# Mutating an antibody Fv against a cyanobacterial DUF3104 protein

The target is a DUF3104 domain-containing protein from Cyanobacteriota, possibly one domain of a longer chain.

Target sequence: MPPIFLSVKAGMTVICGSTETDDWWMADVIHVDGGARNPGVPTLFQVADVDDGTVRWICADLVTHIVPRV

Starting Fv: VH: EVQLQQSGAELVRPGASVKLSCTASGFTVSSYVMHWVKQRPEQGLEWIGRIVTRYGNTRYAPKFQDKATITADTSSNTAYLQLSSLTSEDTAVYYCTRFYRRRGKREEYWGQGTTLTVSS VL: DIQMTQTTSSLSASLGDRVTISCRASQDIIKILNWYQQKPDGTVKLLIYYASKLASGVPSRFSGSGSGTDYSLTISNLEQEDIATYFCQQDFAYPYTFGGGTKLEIK

The site spans strands and loops, mixing acidic target residues (Asp22, Asp28, Asp49, Asp51, Asp52) with hydrophobic ones such as Trp24 and Val67. Numbering runs sequentially along each chain, and antibody residues are labelled heavy or light.

All structures and binding effects here are computed, not measured. Each mutant is compared with the parent, the best design up to that point.

## Heavy V33A/R103G

Heavy Val33, in CDR-H1, rests against target Asp51 and Asp52; heavy Arg103, in CDR-H3, against Asp23. With both mutations, predicted binding rises, and this mutant becomes the parent.

Heavy Ala33 and Gly103 form backbone-to-backbone hydrogen bonds with target Asp51 and Trp24, respectively. Smaller residues probably let the main chains approach, though neither mutation can be credited alone.

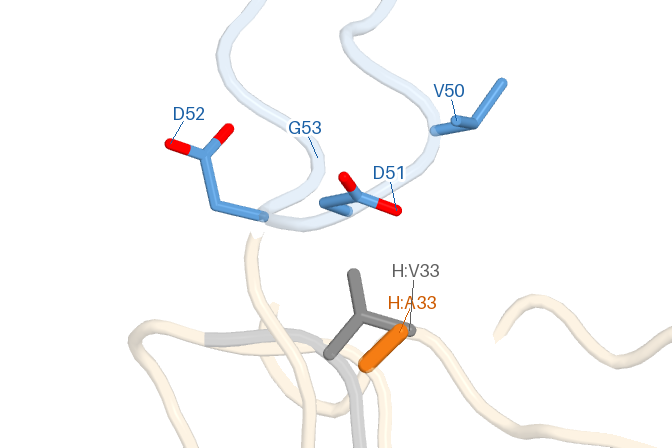
Heavy V33A near target Asp51 and Asp52, with the old side chain gray, the new one orange and target residues blue. These views use one predicted model apiece and draw its polar contacts as dashes; the text follows the consensus of the predictions, so the two can differ.

## Light Y50G

Light Tyr50, in CDR-L2, lies against target Trp24 and hydrogen-bonds to the Thr19 backbone. The mutant is a predicted regression from the parent.

Glycine makes no lasting contact, and heavy Gly103 loses its bond to target Trp24. A new salt bridge from light Lys31 to target Glu20 apparently cannot compensate.

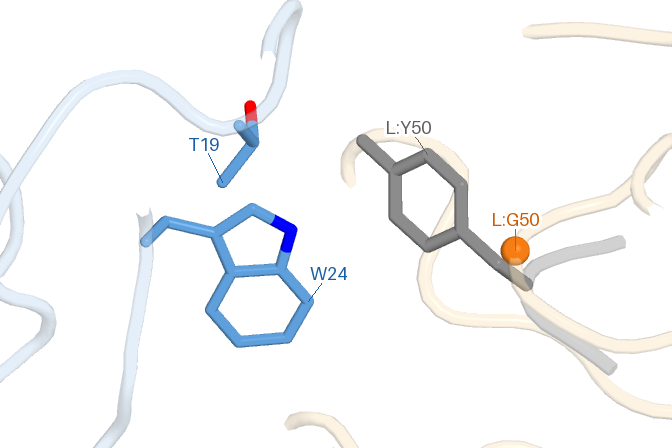
Light Y50G near target Thr19 and Trp24.

## Heavy A33R and light F92L

Heavy Ala33 bonds to the target Asp51 backbone, while light Phe92, in CDR-L3, covers Ile15, Val67 and Pro68. The prediction for this pair is much worse.

Heavy Arg33 touches target Asp51 and Asp52 but loses the backbone bond, and heavy Tyr100 loses contact with both. Light Leu92 reaches only target Met26 and Val67. Crowding at the aspartates, reduced hydrophobic coverage, or both could be responsible.

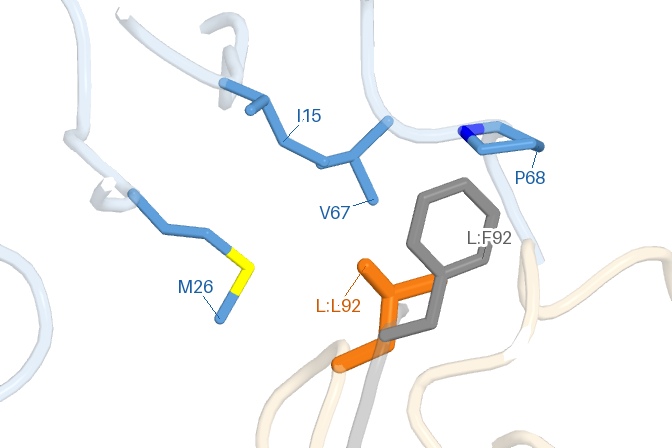
Light F92L near target Ile15, Met26, Val67 and Pro68.

## Heavy V52T

Heavy Val52, in CDR-H2, only grazes target Val50, Asp52 and Gly53. The threonine mutant is predicted to outbind the parent and replaces it.

Heavy Thr52 settles against target Asp52 and Gly53, and heavy Arg54 gains a salt bridge to Asp52 and a hydrogen bond to Thr54. Trading a methyl for a hydroxyl at similar size plausibly suits this polar loop.

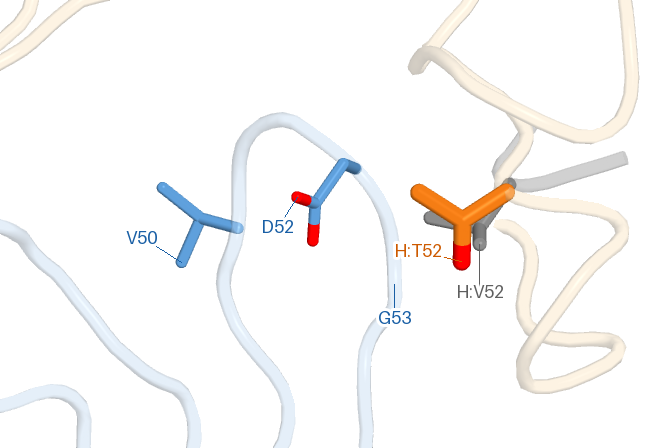
Heavy V52T near target Val50, Asp52 and Gly53.

## Heavy T52N/G103R

Heavy Thr52 contacts target Asp52 and Gly53, and heavy Gly103 bonds to the Trp24 backbone. Given these mutations, computed binding drops.

Heavy Asn52 makes only faint contact, and heavy Arg54 loses its salt bridge. Heavy Arg103 pairs with target Asp22 but gives up the backbone bond, suggesting that added charge does not offset a looser fit.

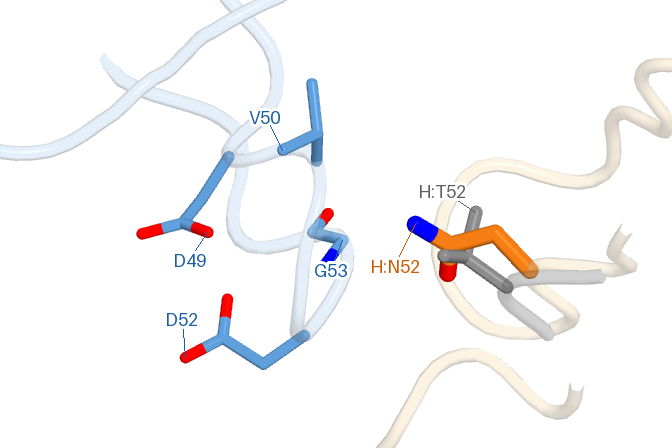
Heavy T52N near target Asp49, Val50, Asp52 and Gly53.

## Heavy Y32Q/R101N

Heavy Tyr32 skims target Asp51 and Asp52; heavy Arg101 holds Asp51 through packing, a salt bridge and a backbone hydrogen bond. The model shows a step back from the parent.

Heavy Gln32 stays peripheral, and heavy Asn101 keeps only the hydrogen bond. Lost packing against target Asp51 may matter, although heavy Thr52 and Arg54 also lose contacts.

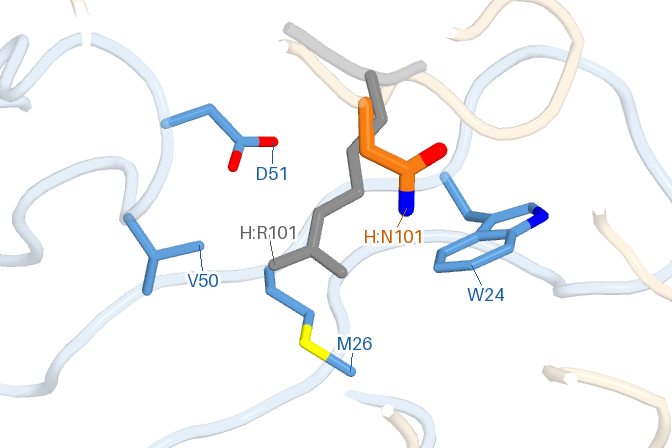
Heavy R101N near target Trp24, Met26, Val50 and Asp51.

## Heavy R54S

Heavy Arg54 forms a salt bridge with target Asp52 and contacts Gly53 and Thr54. In a word, the predicted effect is neutral, so the parent stays.

Serine substitutes a hydrogen bond to the target Gly53 backbone. The salt bridge seems dispensable, so it probably does not explain the V52T gain by itself.

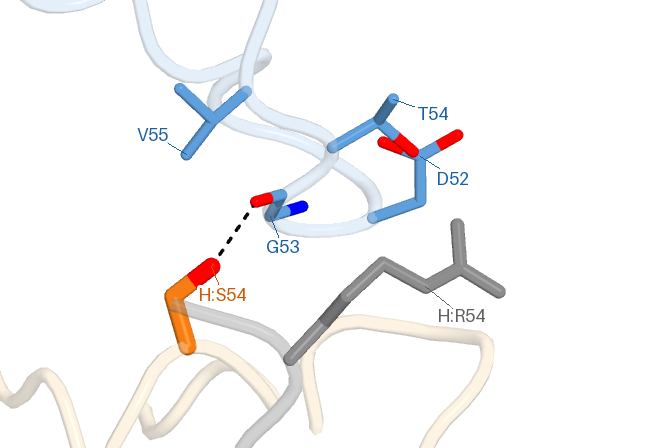
Heavy R54S near target Asp52, Gly53, Thr54 and Val55.

## Heavy N57R/R102K

Heavy Asn57 brushes target Asp28. Heavy Arg102 lies against target Trp25 and pairs with Asp49, close to the like-charged Arg56. The mutant is predicted to underperform the parent.

Heavy Arg57 gains no firm contact. Heavy Lys102 remains near target Trp25 and Arg56 but loses the salt bridge, a plausible cost, though CDR-H2 contacts shift too.

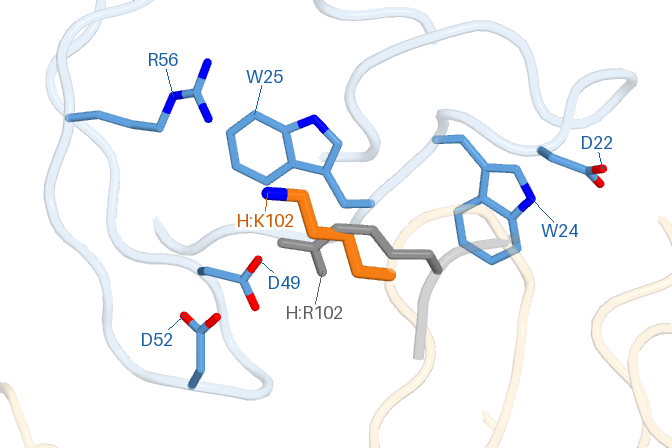
Heavy R102K near target Trp25, Asp49 and Arg56.

## Light Y50S

Light Tyr50 spans target Trp24 and the Thr19 backbone. With serine here, modelled binding falls.

Like glycine, serine makes no persistent contact. A hydroxyl alone seems insufficient: the ring probably supplies both the packing surface and the reach for the hydrogen bond.

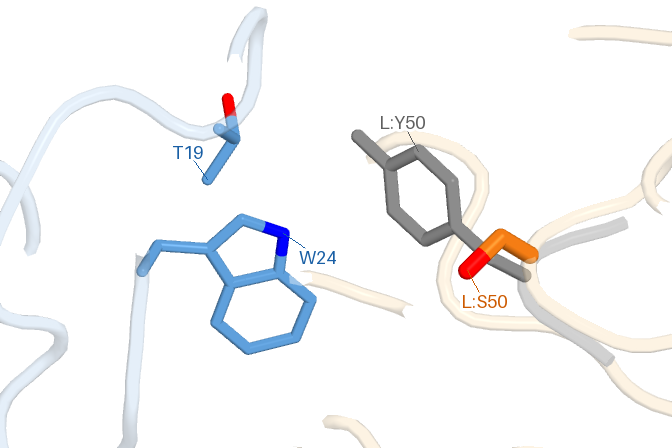
Light Y50S near target Thr19 and Trp24.

## Heavy R102N

Heavy Arg102 contacts target Trp25 and pairs with Asp49 near Arg56. The single mutant is a computed regression.

Asparagine keeps the target Trp25 contact, hydrogen-bonds to Asp49 and Asp51, and avoids the like-charge encounter. Both replacements at heavy 102 lose the salt bridge, suggesting that it outweighs these gains.

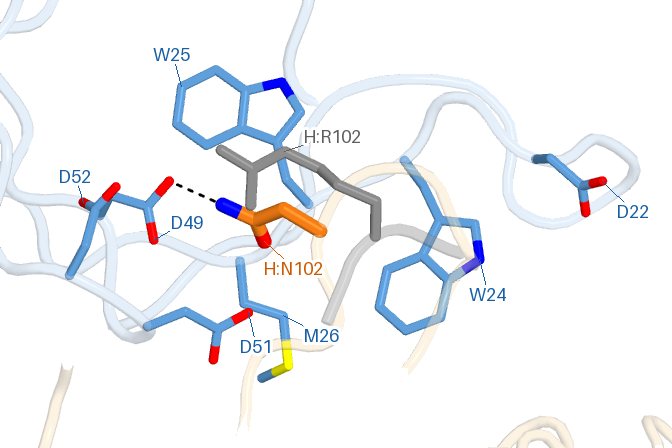
Heavy R102N near target Trp25, Asp49 and Asp51.

## Heavy T52Y/R59Y

Heavy Thr52 sits against target Asp52 and Gly53, and heavy Arg59 forms a salt bridge with Asp28. The predicted verdict is worse.

Heavy Tyr52 adds a hydrogen bond to the target Val50 backbone, but heavy Ala33 and Arg54 lose contacts, and heavy Tyr59 finds no stable partner. Ring bulk or the lost Asp28 pairing could be the cause.

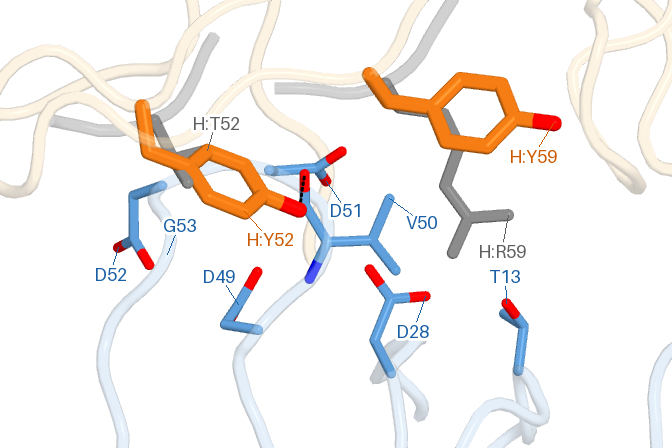
Heavy T52Y/R59Y near target Asp28, Val50, Asp52 and Gly53.

## Heavy R50K and light Q27Y

Heavy Arg50 pairs with target Asp28, while light Gln27, in CDR-L1, scarcely reaches Pro68 and Val70. The mutant is expected to bind better than the parent and is carried forward.

Heavy Lys50 hydrogen-bonds to the target Val50 backbone, and light Tyr94 now hydrogen-bonds to Asp28. Light Tyr27 lays its ring against target Pro68 and Val70. Either the rearranged polar contacts or the added hydrophobic packing could account for the gain.

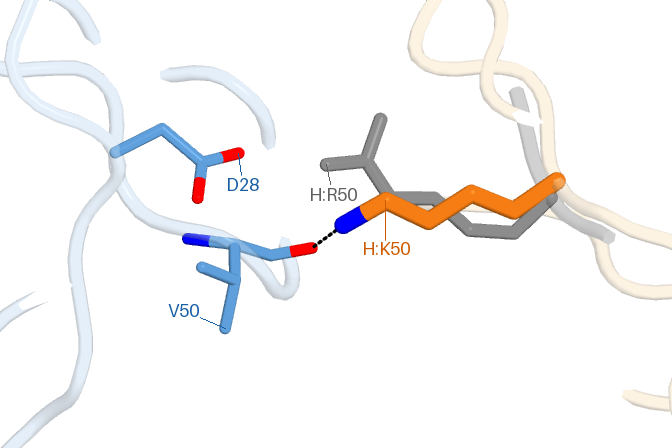
Heavy R50K near target Asp28 and Val50.

## Light Y27F

Light Tyr27 covers target Pro68 and Val70. With phenylalanine, predicted binding stays level, and tyrosine is kept.

Both contacts persist, so the hydroxyl appears unnecessary on this nonpolar patch.

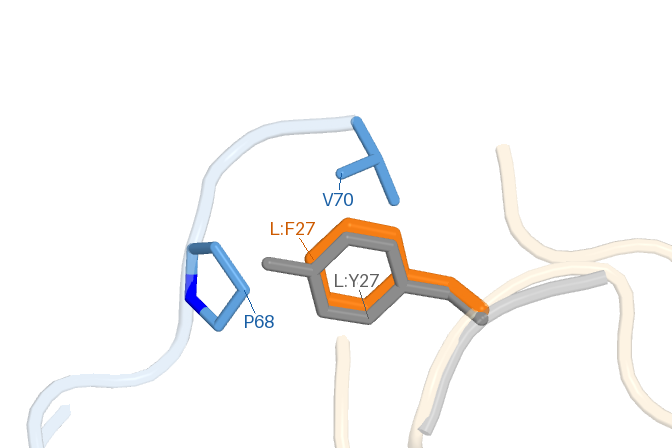
Light Y27F near target Pro68 and Val70.

## Heavy F99Y/Y100F

Heavy Phe99 grazes target Asp51, and heavy Tyr100 leans on Asp51 and Asp52. The model shows essentially no change, and the parent stays.

The swapped rings make the same contacts, suggesting that hydroxyl placement matters little here.

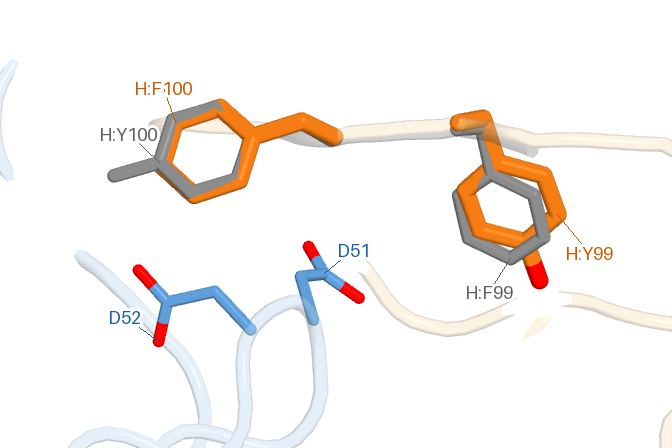
Heavy F99Y/Y100F near target Asp51 and Asp52.

## Heavy T52M/R101V

In this parent, heavy Thr52 touches target Gly53, and heavy Arg101 grips Asp51. The computed result is neutral, so neither mutation is kept.

Heavy Met52 adds contact with target Val50. Heavy Val101 loses the polar bonds but retains packing against Asp51, while heavy Arg102 gains a backbone hydrogen bond to that aspartate and touches Trp24 and Met26. These gains may offset the losses.

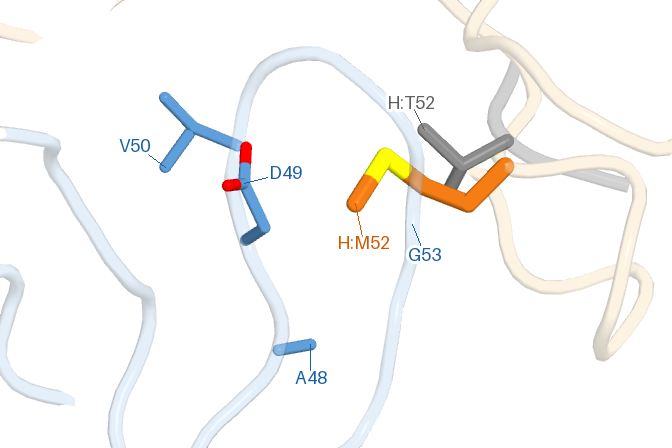
Heavy T52M near target Ala48, Asp49, Val50 and Gly53.

## Heavy Y55I/Y100H

Heavy Tyr55 covers target Ile30, Ala48, Gly53 and Val55; heavy Tyr100 contacts Asp51 and Asp52. The mutant is predicted to roughly match the parent, which stays.

Heavy Ile55 largely withdraws from its patch, while heavy His100 keeps its contacts and adds a hydrogen bond to target Asp52. The effects may cancel, or both may be small.

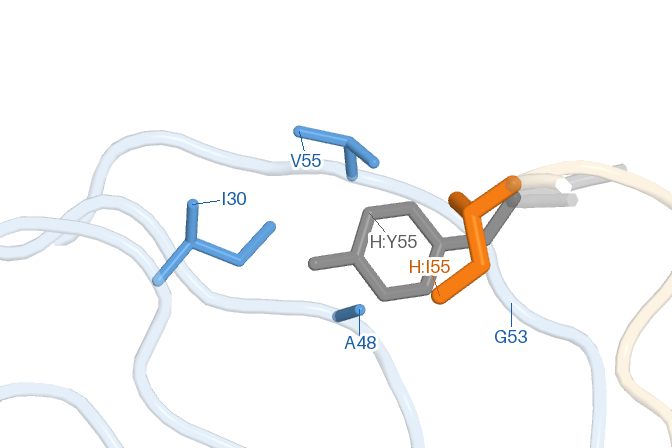
Heavy Y55I near target Ile30, Ala48, Gly53 and Val55.

## Heavy Y55W

Heavy Tyr55 occupies the mostly nonpolar patch around target Ile30 and Val55. With tryptophan, modelled binding holds steady, and the parent is retained.

The larger ring keeps those contacts and reaches target Asp28. The patch seems to tolerate extra bulk without rewarding it.

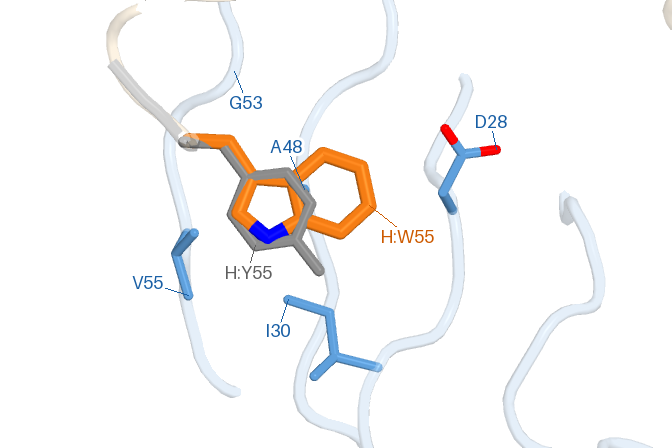
Heavy Y55W near target Asp28, Ile30, Ala48, Gly53 and Val55.

## Heavy R101H

Heavy Arg101 meets target Asp51 with packing, a salt bridge and a backbone hydrogen bond. Histidine gives a predicted regression from the parent.

It keeps the hydrogen bond and touches target Trp24, but loses the other Asp51 contacts. Asparagine loses them too, whereas valine retains the packing in a neutral double mutant, so close contact may matter alongside charge.

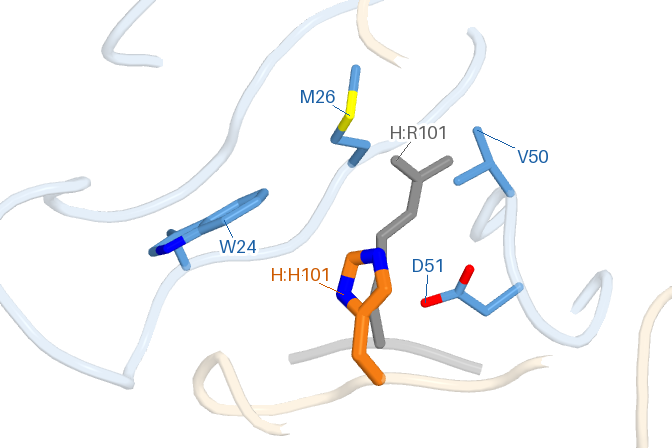
Heavy R101H near target Trp24, Met26, Val50 and Asp51.

## The resulting design

The best design carries heavy V33A/R50K/V52T/R103G and light Q27Y. It is predicted to bind far better than the starting Fv, with a confidently modelled interface.

Final Fv: VH: EVQLQQSGAELVRPGASVKLSCTASGFTVSSYAMHWVKQRPEQGLEWIGKITTRYGNTRYAPKFQDKATITADTSSNTAYLQLSSLTSEDTAVYYCTRFYRRGGKREEYWGQGTTLTVSS VL: DIQMTQTTSSLSASLGDRVTISCRASYDIIKILNWYQQKPDGTVKLLIYYASKLASGVPSRFSGSGSGTDYSLTISNLEQEDIATYFCQQDFAYPYTFGGGTKLEIK

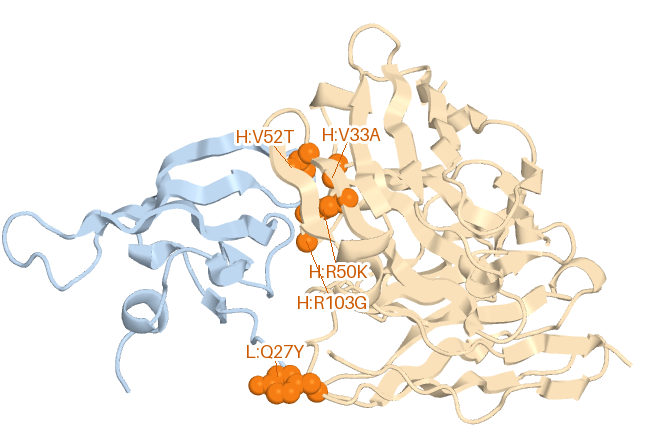
The final complex, with the target pale blue, the binder pale orange and side chains that differ from the start as orange spheres.

## What the predictions favor

The heavy chain carries the acidic loop at target Asp49 to Asp52. The predictions favor arginine at heavy 102 for Asp49, a side chain at heavy 101 that stays against Asp51, and threonine at heavy 52. They also favor alanine at heavy 33 with glycine at 103, which allow backbone bonds. Target Asp28 is served by heavy Arg59 and light Tyr94, with heavy Lys50 bonding to the Val50 backbone.

The light chain supplies aromatic surfaces: Tyr50 for target Trp24 and Thr19, Phe92 for Val67 and Pro68, and tyrosine or phenylalanine at 27 for Pro68 and Val70. Support for light 27 and 92 over nonaromatic residues comes only from double mutants. Heavy 54, 55, 99 and 100 tolerate the substitutions tried.

The predictions disfavor small residues at light 50, histidine at heavy 101 and asparagine at heavy 102. They also caution against adding arginine simply because the site is acidic: every mutant that introduces one, always alongside another mutation, is predicted to bind worse.